# Nanobody replacements against a UPF0033 domain protein

The site on this UPF0033 domain-containing protein from Thermoproteaceae posed a mixed chemical problem. Its largely helical surface placed leucine, methionine and alanine side chains near charged and amide groups, so a binder had to cover nonpolar patches without leaving polar groups buried and unpaired.

Target sequence: MEIIDVSGQQCPDPLKNVASVLANAPSGARFKIITDDYVCYMMLRRLMALNDVKILEADEGGPYTLVVEK

Starting nanobody (VHH): EVQLVESGGGLVQPGGSLTLSCAASGFTGIILSMAWYRQAPGKKRELVAGIGILSSTKYMDSVKGRFTISRDNAKNSVYLQMNSLRAEDTAVYYCATELFWGGRPLYVWGQGTLVTVSS

Co-folded model of the target and the binder:
């Protein structure tokens, strides 16, 4: 499972990065996304919902993590 | 200031077709989704179709197979192709977008364009 760690970055760059990775990924591919910015974490969750990407796991205990499936 | 400009509304007979267009301008951020809503007199505004940045689409059940949403990312534009129109599709159609600009999400609505389906 590929890890995308965008800690230390503020949106929109993490959103653009993750959107590009997901656009190029095959169906069923899984990614772990790590961010330390709450606003960007919430926008990443919104990106997934808007594009029917499944959120398999979410951890908000620090840093914020999402495990997603295209 | 972010602006959404709709066009393409009009009067059409049942079974006819129309294409609605919406162009977004006045920002430099990222558009997360664009959508068309409609509101008939005396009814609540309802989602007709939406499209995400990865081109994932959603449609209300009554328009599936008849309406097609598409987007042109280079023009920050969304289109709604409406085929096999029915009297029940008569409404003001609104373009809406969710975008991230200035460090926060923004939700912007257009002014609306009237579609009338009548003999």
């Amino acid at each position: 499972m590929e890890i995308i760690d965008v800690s230390g970055q503020q949106c929109p760059d993490p959103l653009k990065n993750v959107a590009s990775v997901l656009a190029n990924a095959p169906s069923g591919a899984r990614f772990k996304i790590i961010t330390d910015d709450y606003v960007c974490y919430m926008m990443l969750r919104r990106l997934m919902a808007l594009n029917d990407v499944k959120i398999l796991e979410a951890d908000e205990g620090g840093p914020y993590t999402l495990v997603v499936e295209k | 200031e972010v602006q959404l400009v709709e066009s393409g509304g009009g009067l059409v007979q049942p079974g006819g077709s129309l294409t609605l267009s919406c162009a977004a301008s006045g920002f430099t951020g990222i558009i997360l989704s664009m959508a068309w809503y409609r509101q008939a007199p005396g009814k609540k505004r309802e989602l007709v179709a939406g499209i995400g940045i990865l081109s994932s689409t959603k449609y209300m059940d009554s328009v599936k197979g008849r309406f097609t949403i598409s987007r042109d990312n280079a023009k920050n534009s969304v289109y709604l192709q409406m085929n096999s129109l029915r009297a029940e599709d008569t409404a003001v159609y609104y373009c809406a977008t969710e975008l991230f600009w200035g460090g926060r999400p923004l939700y912007v609505w257009g002014q609306g364009t009237l579609v009338t389906v009548s003999s």

All structures and binding effects described here were computed, and none was measured experimentally. Residues were numbered sequentially along each chain, without an antibody numbering scheme. Each candidate carried replacements in the binder and was compared with the parent sequence, the best design up to that point.

## 1. I30L

Binder Ile30, in CDR1, rested against target Lys16. With I30L, predicted binding deteriorated relative to the parent sequence. The candidate could not be placed reliably on the target, so no new contacts were available to explain the loss. Ile30 was retained.

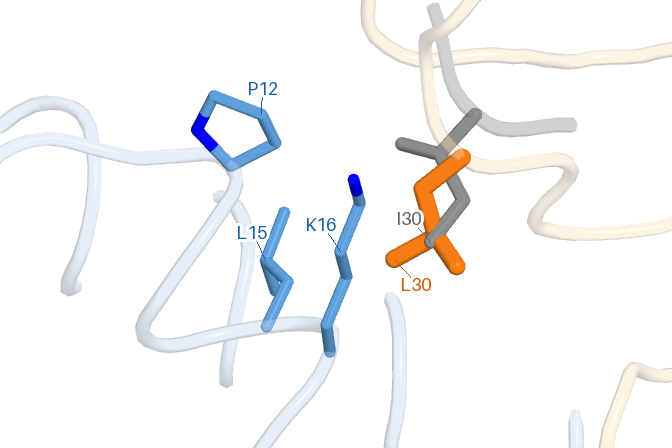
The I30L replacement, with the old side chain in gray, the new one in orange, and target Pro12, Leu15 and Lys16 in blue. Only one of the repeated predictions is pictured each time, with dashes for its possible hydrogen bonds; a bond that most other predictions lack is treated as absent in the text.

## 2. S56W and T57K

In CDR2, binder Ser56 lay against target Asn51 and hydrogen-bonded to Asp52, which binder Thr57 only grazed. In simulations of the complex, the S56W/T57K candidate was predicted to bind less favorably than the parent sequence. Its binding geometry was uncertain. The bulky indole may have suited this polar spot poorly, but neither replacement was tested alone, and both were dropped.

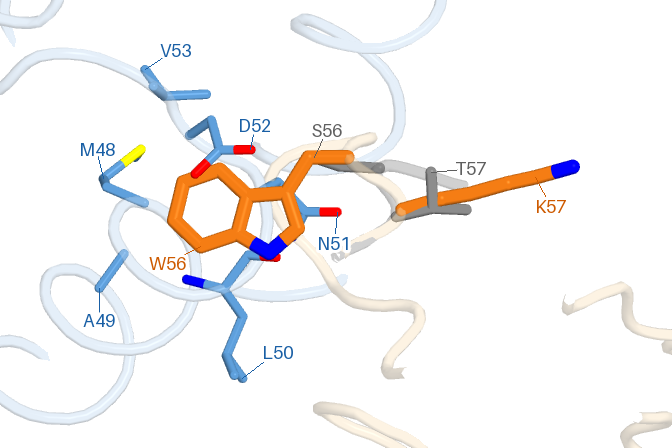
S56W and T57K laid onto the earlier design's pose, beside target residues Met48 through Val53.

## 3. L54V

Binder Leu54, in CDR2, nestled among target Ala19, Leu22, Ala23 and Asn51, with a backbone hydrogen bond to Asn51. The L54V candidate was predicted to associate about as readily as the parent sequence. Valine lost contact with target Ala19 but kept the rest, suggesting that a shorter nonpolar side chain still covered enough of the patch. Leu54 stayed.

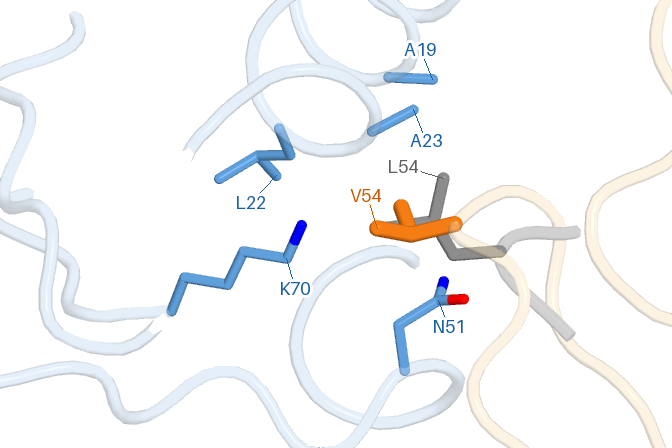
L54V with target Ala19, Leu22, Ala23, Asn51 and Lys70.

## 4. S33E

Binder Ser33, in CDR1, touched target Leu50. On making S33E, computed binding improved, and the candidate became the parent sequence. Glutamate met the same leucine and showed no new salt bridge, so the contacts did not explain the gain. Possibly its methylene groups covered the leucine better while the carboxylate remained solvated.

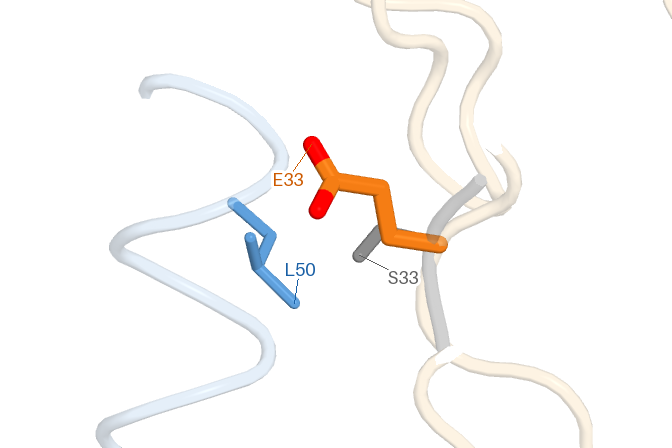
S33E beside target Leu50.

## 5. G52A

Binder Gly52, in CDR2, made only glancing contact with target Leu50 and Asn51. In the modelled complex, G52A bound more favorably than the parent sequence and was carried forward. Alanine settled against target Leu50, while the backbone hydrogen bond from binder Ile53 to target Asn51 disappeared. The added methyl group probably filled a small nonpolar gap, which may have outweighed the lost bond.

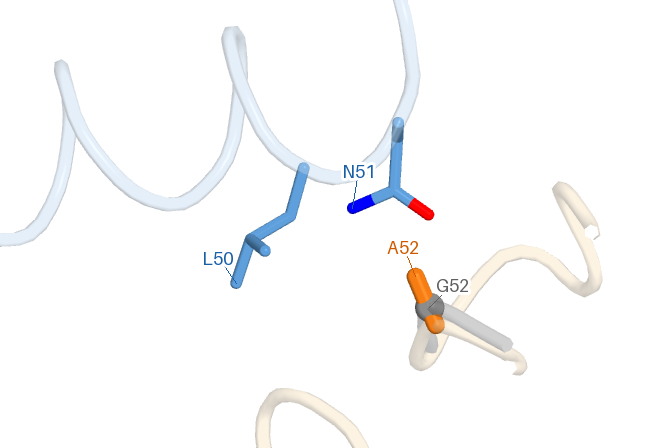
G52A with target Leu50 and Asn51.

## 6. I30L

In the updated parent sequence, binder Ile30 contacted target Leu15 as well as Lys16. The I30L candidate was expected to associate less readily than this parent and was set aside. Leucine reached the same target residues, leaving the loss unexplained by contacts. Since the isomers differ in where they branch, isoleucine's shape may have fitted this part of CDR1 better.

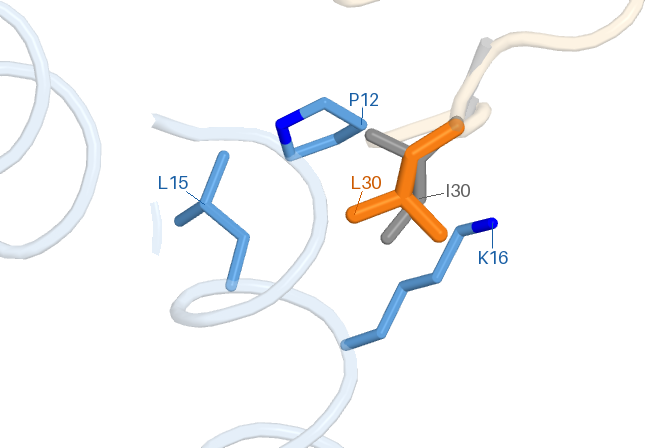
I30L near target Pro12, Leu15 and Lys16.

## 7. I53V

Binder Ile53, in CDR2, lightly brushed target Ala19, Leu47 and Asn51. After I53V, predicted binding persisted essentially unchanged. Valine remained in marginal contact with target Leu47 and Asn51, so the deleted carbon had probably contributed little. The parent sequence kept Ile53.

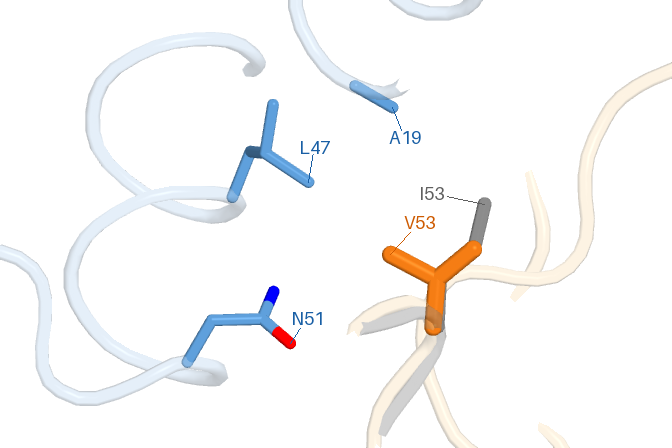
I53V with target Ala19, Leu47 and Asn51.

## 8. S56N

S56N put an amide in place of the hydroxyl of binder Ser56, which touched target Asn51 and hydrogen-bonded to Asp52. In simulations, the candidate was predicted to bind about as favorably as the parent sequence. Asparagine preserved those interactions and added a hydrogen bond to the backbone of target Leu50. That bond may only have repaid the cost of taking the amide out of water. The replacement was not adopted.

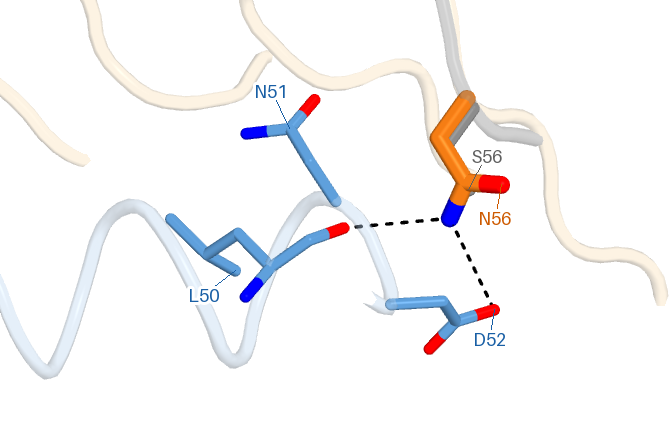
S56N with target Leu50, Asn51 and Asp52.

## 9. F100M

Binder Phe100, in CDR3, sat in a nonpolar cluster formed by target Cys11, Pro12, Leu15, Val39 and Met43. The F100M candidate was predicted to associate far less readily than the parent sequence. Methionine still reached target Cys11, Leu15 and Met43, but lost Pro12 and Val39. A slender, flexible chain apparently could not fill the space occupied by the broad, rigid ring. Phe100 was kept.

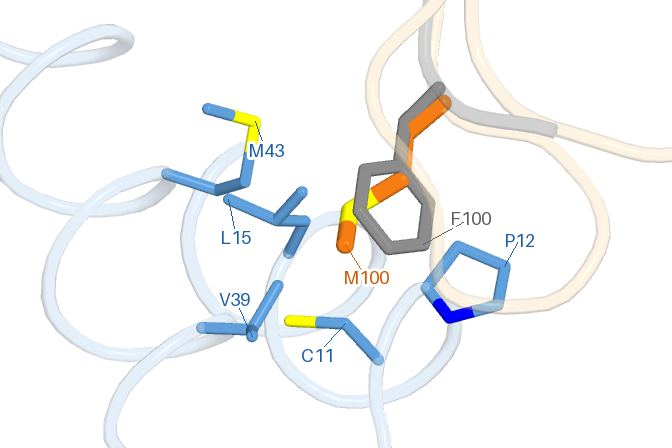
F100M among target Cys11, Pro12, Leu15, Val39 and Met43.

## 10. E98K and F100V

In CDR3, binder Glu98 lay along target Arg46 and formed a salt bridge with it, while binder Phe100 occupied the nonpolar cluster. With E98K and F100V together, computed binding deteriorated sharply relative to the parent sequence, and no dependable arrangement of the complex emerged. Lysine could have repelled the arginine, and valine could have left the cluster underfilled, but their effects were not separable. Neither was retained.

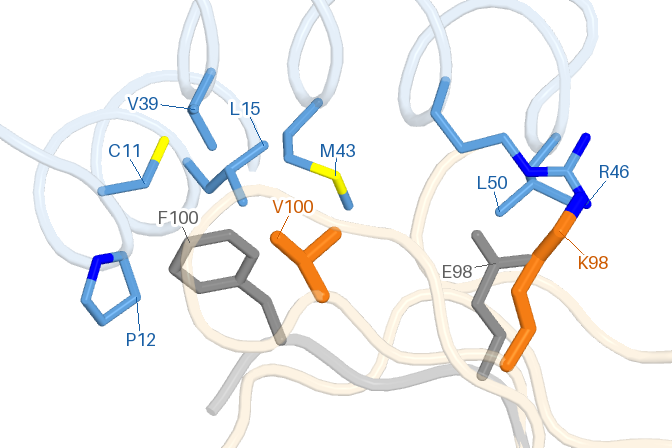
E98K and F100V laid onto the earlier design's pose, with target Cys11, Pro12, Leu15, Val39, Met43, Arg46 and Leu50.

## 11. E98F

E98F removed the charge through which binder Glu98 paired with target Arg46. In the modelled complex, this candidate bound about as favorably as the parent sequence. The salt bridge was gone, and the ring leaned on target Met43, Arg46 and Leu50. Broader nonpolar contact plausibly compensated for the lost ion pair. Glu98 remained in place.

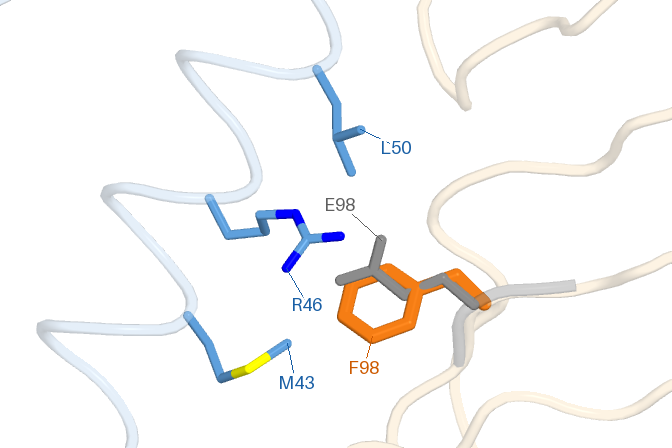
E98F with target Met43, Arg46 and Leu50.

## 12. S56K and Y107F

Binder Ser56 contacted target Asn51 and hydrogen-bonded to Asp52, whereas binder Tyr107, in CDR3, had no consistent partner on the target. The S56K/Y107F candidate was predicted to associate more readily than the parent sequence, and both replacements were carried forward.

Lysine lay across target Asn51 and Asp52 and formed a salt bridge with the aspartate. Binder Phe107, like the tyrosine, made no lasting contact. The new charge pair offered a plausible explanation, although an indirect contribution from Y107F could not be excluded.

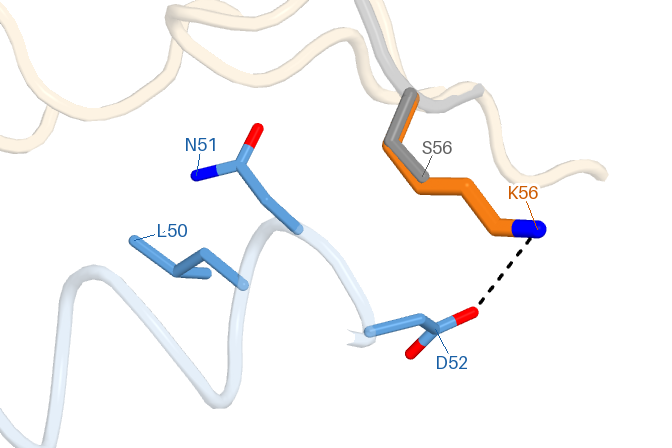
S56K with target Leu50, Asn51 and Asp52.

## 13. S55G

Binder Ser55, in CDR2, scarcely reached target Asn51. With S55G, modelled binding stayed about level with the parent sequence. Glycine made similarly faint contact, suggesting that the serine side chain did little at the interface. The parent sequence was left as it was.

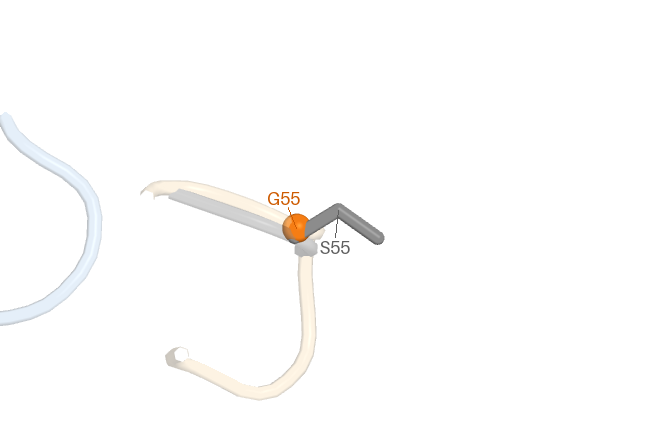
S55G, with no target residue close enough to be drawn.

## 14. L54I and F100M

Binder Leu54 covered target Ala19, Leu22, Ala23 and Asn51, and binder Phe100 filled the cluster around target Leu15. In simulations, the L54I/F100M candidate was predicted to bind far less favorably than the parent sequence, and it was discarded.

Isoleucine preserved the leucine's contacts and backbone hydrogen bond, and binder Ile53 gained packing against target Ala19 and Leu47. Methionine, however, touched only target Cys11 and Met43. Because F100M alone had produced a large predicted loss, removal of the ring was the likelier cause.

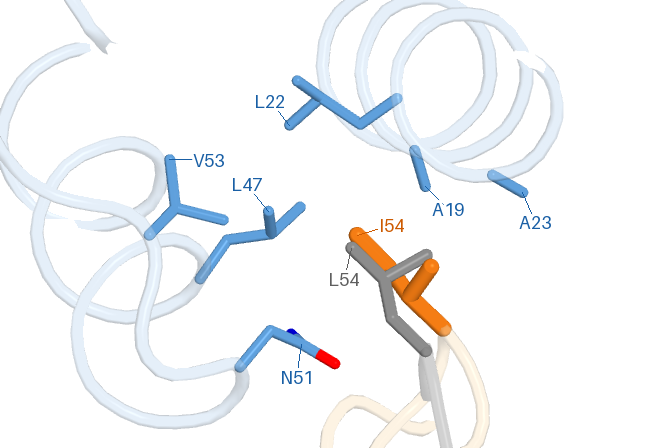
L54I with target Ala19, Leu22, Ala23, Leu47, Asn51 and Val53.

## 15. E33I and K56L

Binder Glu33 rested on target Leu50, while binder Lys56 spanned target Asn51 and Asp52 and paired with the latter's charge. The E33I/K56L candidate was expected to associate less readily than the parent sequence. Both new side chains kept their packing partners, and binder Leu32 gained contact with target Leu50, but the salt bridge from position 56 was lost. Placing leucine against a carboxylate may have been costly, though E33I could also have contributed. Neither replacement was kept.

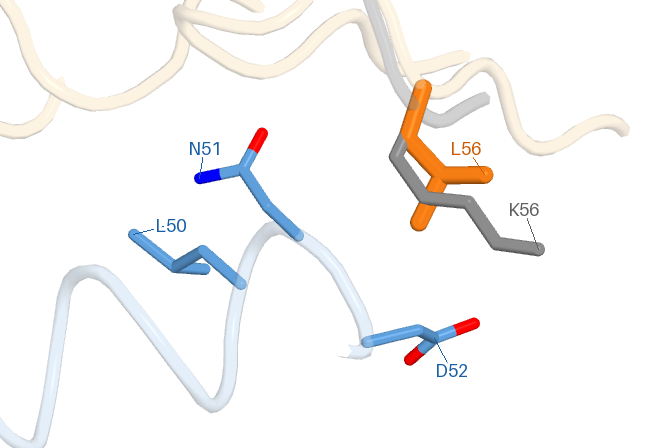
K56L with target Leu50, Asn51 and Asp52.

## 16. L54S

L54S put a small hydroxyl side chain where binder Leu54 had covered target Ala19, Leu22, Ala23 and Asn51. Relative to the parent sequence, predicted binding deteriorated greatly. The complex was too uncertain for contacts to be assigned. Given that valine had been tolerated, serine was probably too small or too polar for this mostly hydrocarbon patch. Leu54 was retained.

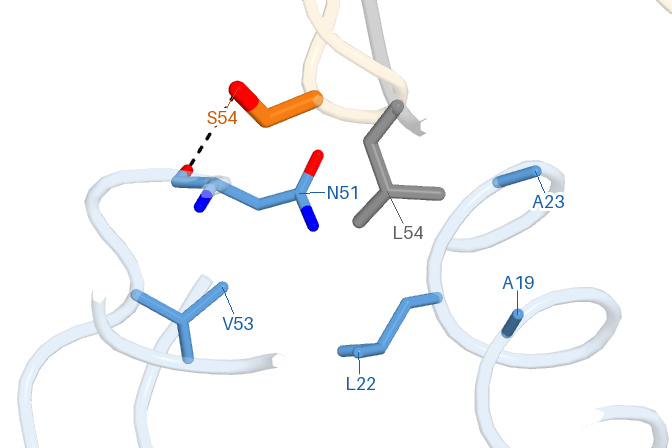
L54S with target Ala19, Leu22, Ala23, Asn51 and Val53.

## The resulting design

The best design overall was candidate 12, which carried S33E, G52A, S56K and Y107F. Its predicted binding was far better than that of the starting nanobody, and its interface was modelled with confidence.

Final sequence: EVQLVESGGGLVQPGGSLTLSCAASGFTGIILEMAWYRQAPGKKRELVAGIAILSKTKYMDSVKGRFTISRDNAKNSVYLQMNSLRAEDTAVYYCATELFWGGRPLFVWGQGTLVTVSS

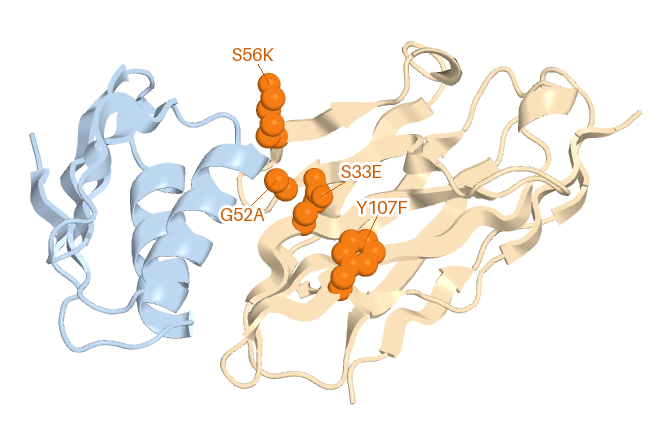
The whole final complex, with the target in pale blue, the binder in pale orange, and side chains that differ from the start as orange spheres.

## What the target favored in a binder

The predictions favored nonpolar anchors at binder positions 100 and 54. Phe100 supplied a broad ring for target Cys11, Pro12, Leu15, Val39 and Met43. Leu54 supplied aliphatic bulk near target Leu22 and Ala23, where valine also served, along with a backbone hydrogen bond to Asn51. Around these anchors, isoleucine was preferred to leucine at binder position 30, and binder Leu32 and Pro105 covered target Met43. Against target Leu50, binder Ala52 was preferred to glycine and Glu33 to serine.

At the polar groups, the favored design paired binder Lys56 with target Asp52, although that lysine was only assessed alongside another replacement. Binder position 98 could meet target Arg46 with either a carboxylate or an aromatic ring. Trimming the side chain at binder position 53 or 55 made little predicted difference.

The predictions argued most strongly against exchanging the ring at binder position 100 for methionine or putting serine at position 54. They also disfavored the pairs E98K/F100V, S56W/T57K and E33I/K56L, without isolating a cause in any of them. Overall, they favored well-filled nonpolar patches with complementary charges alongside.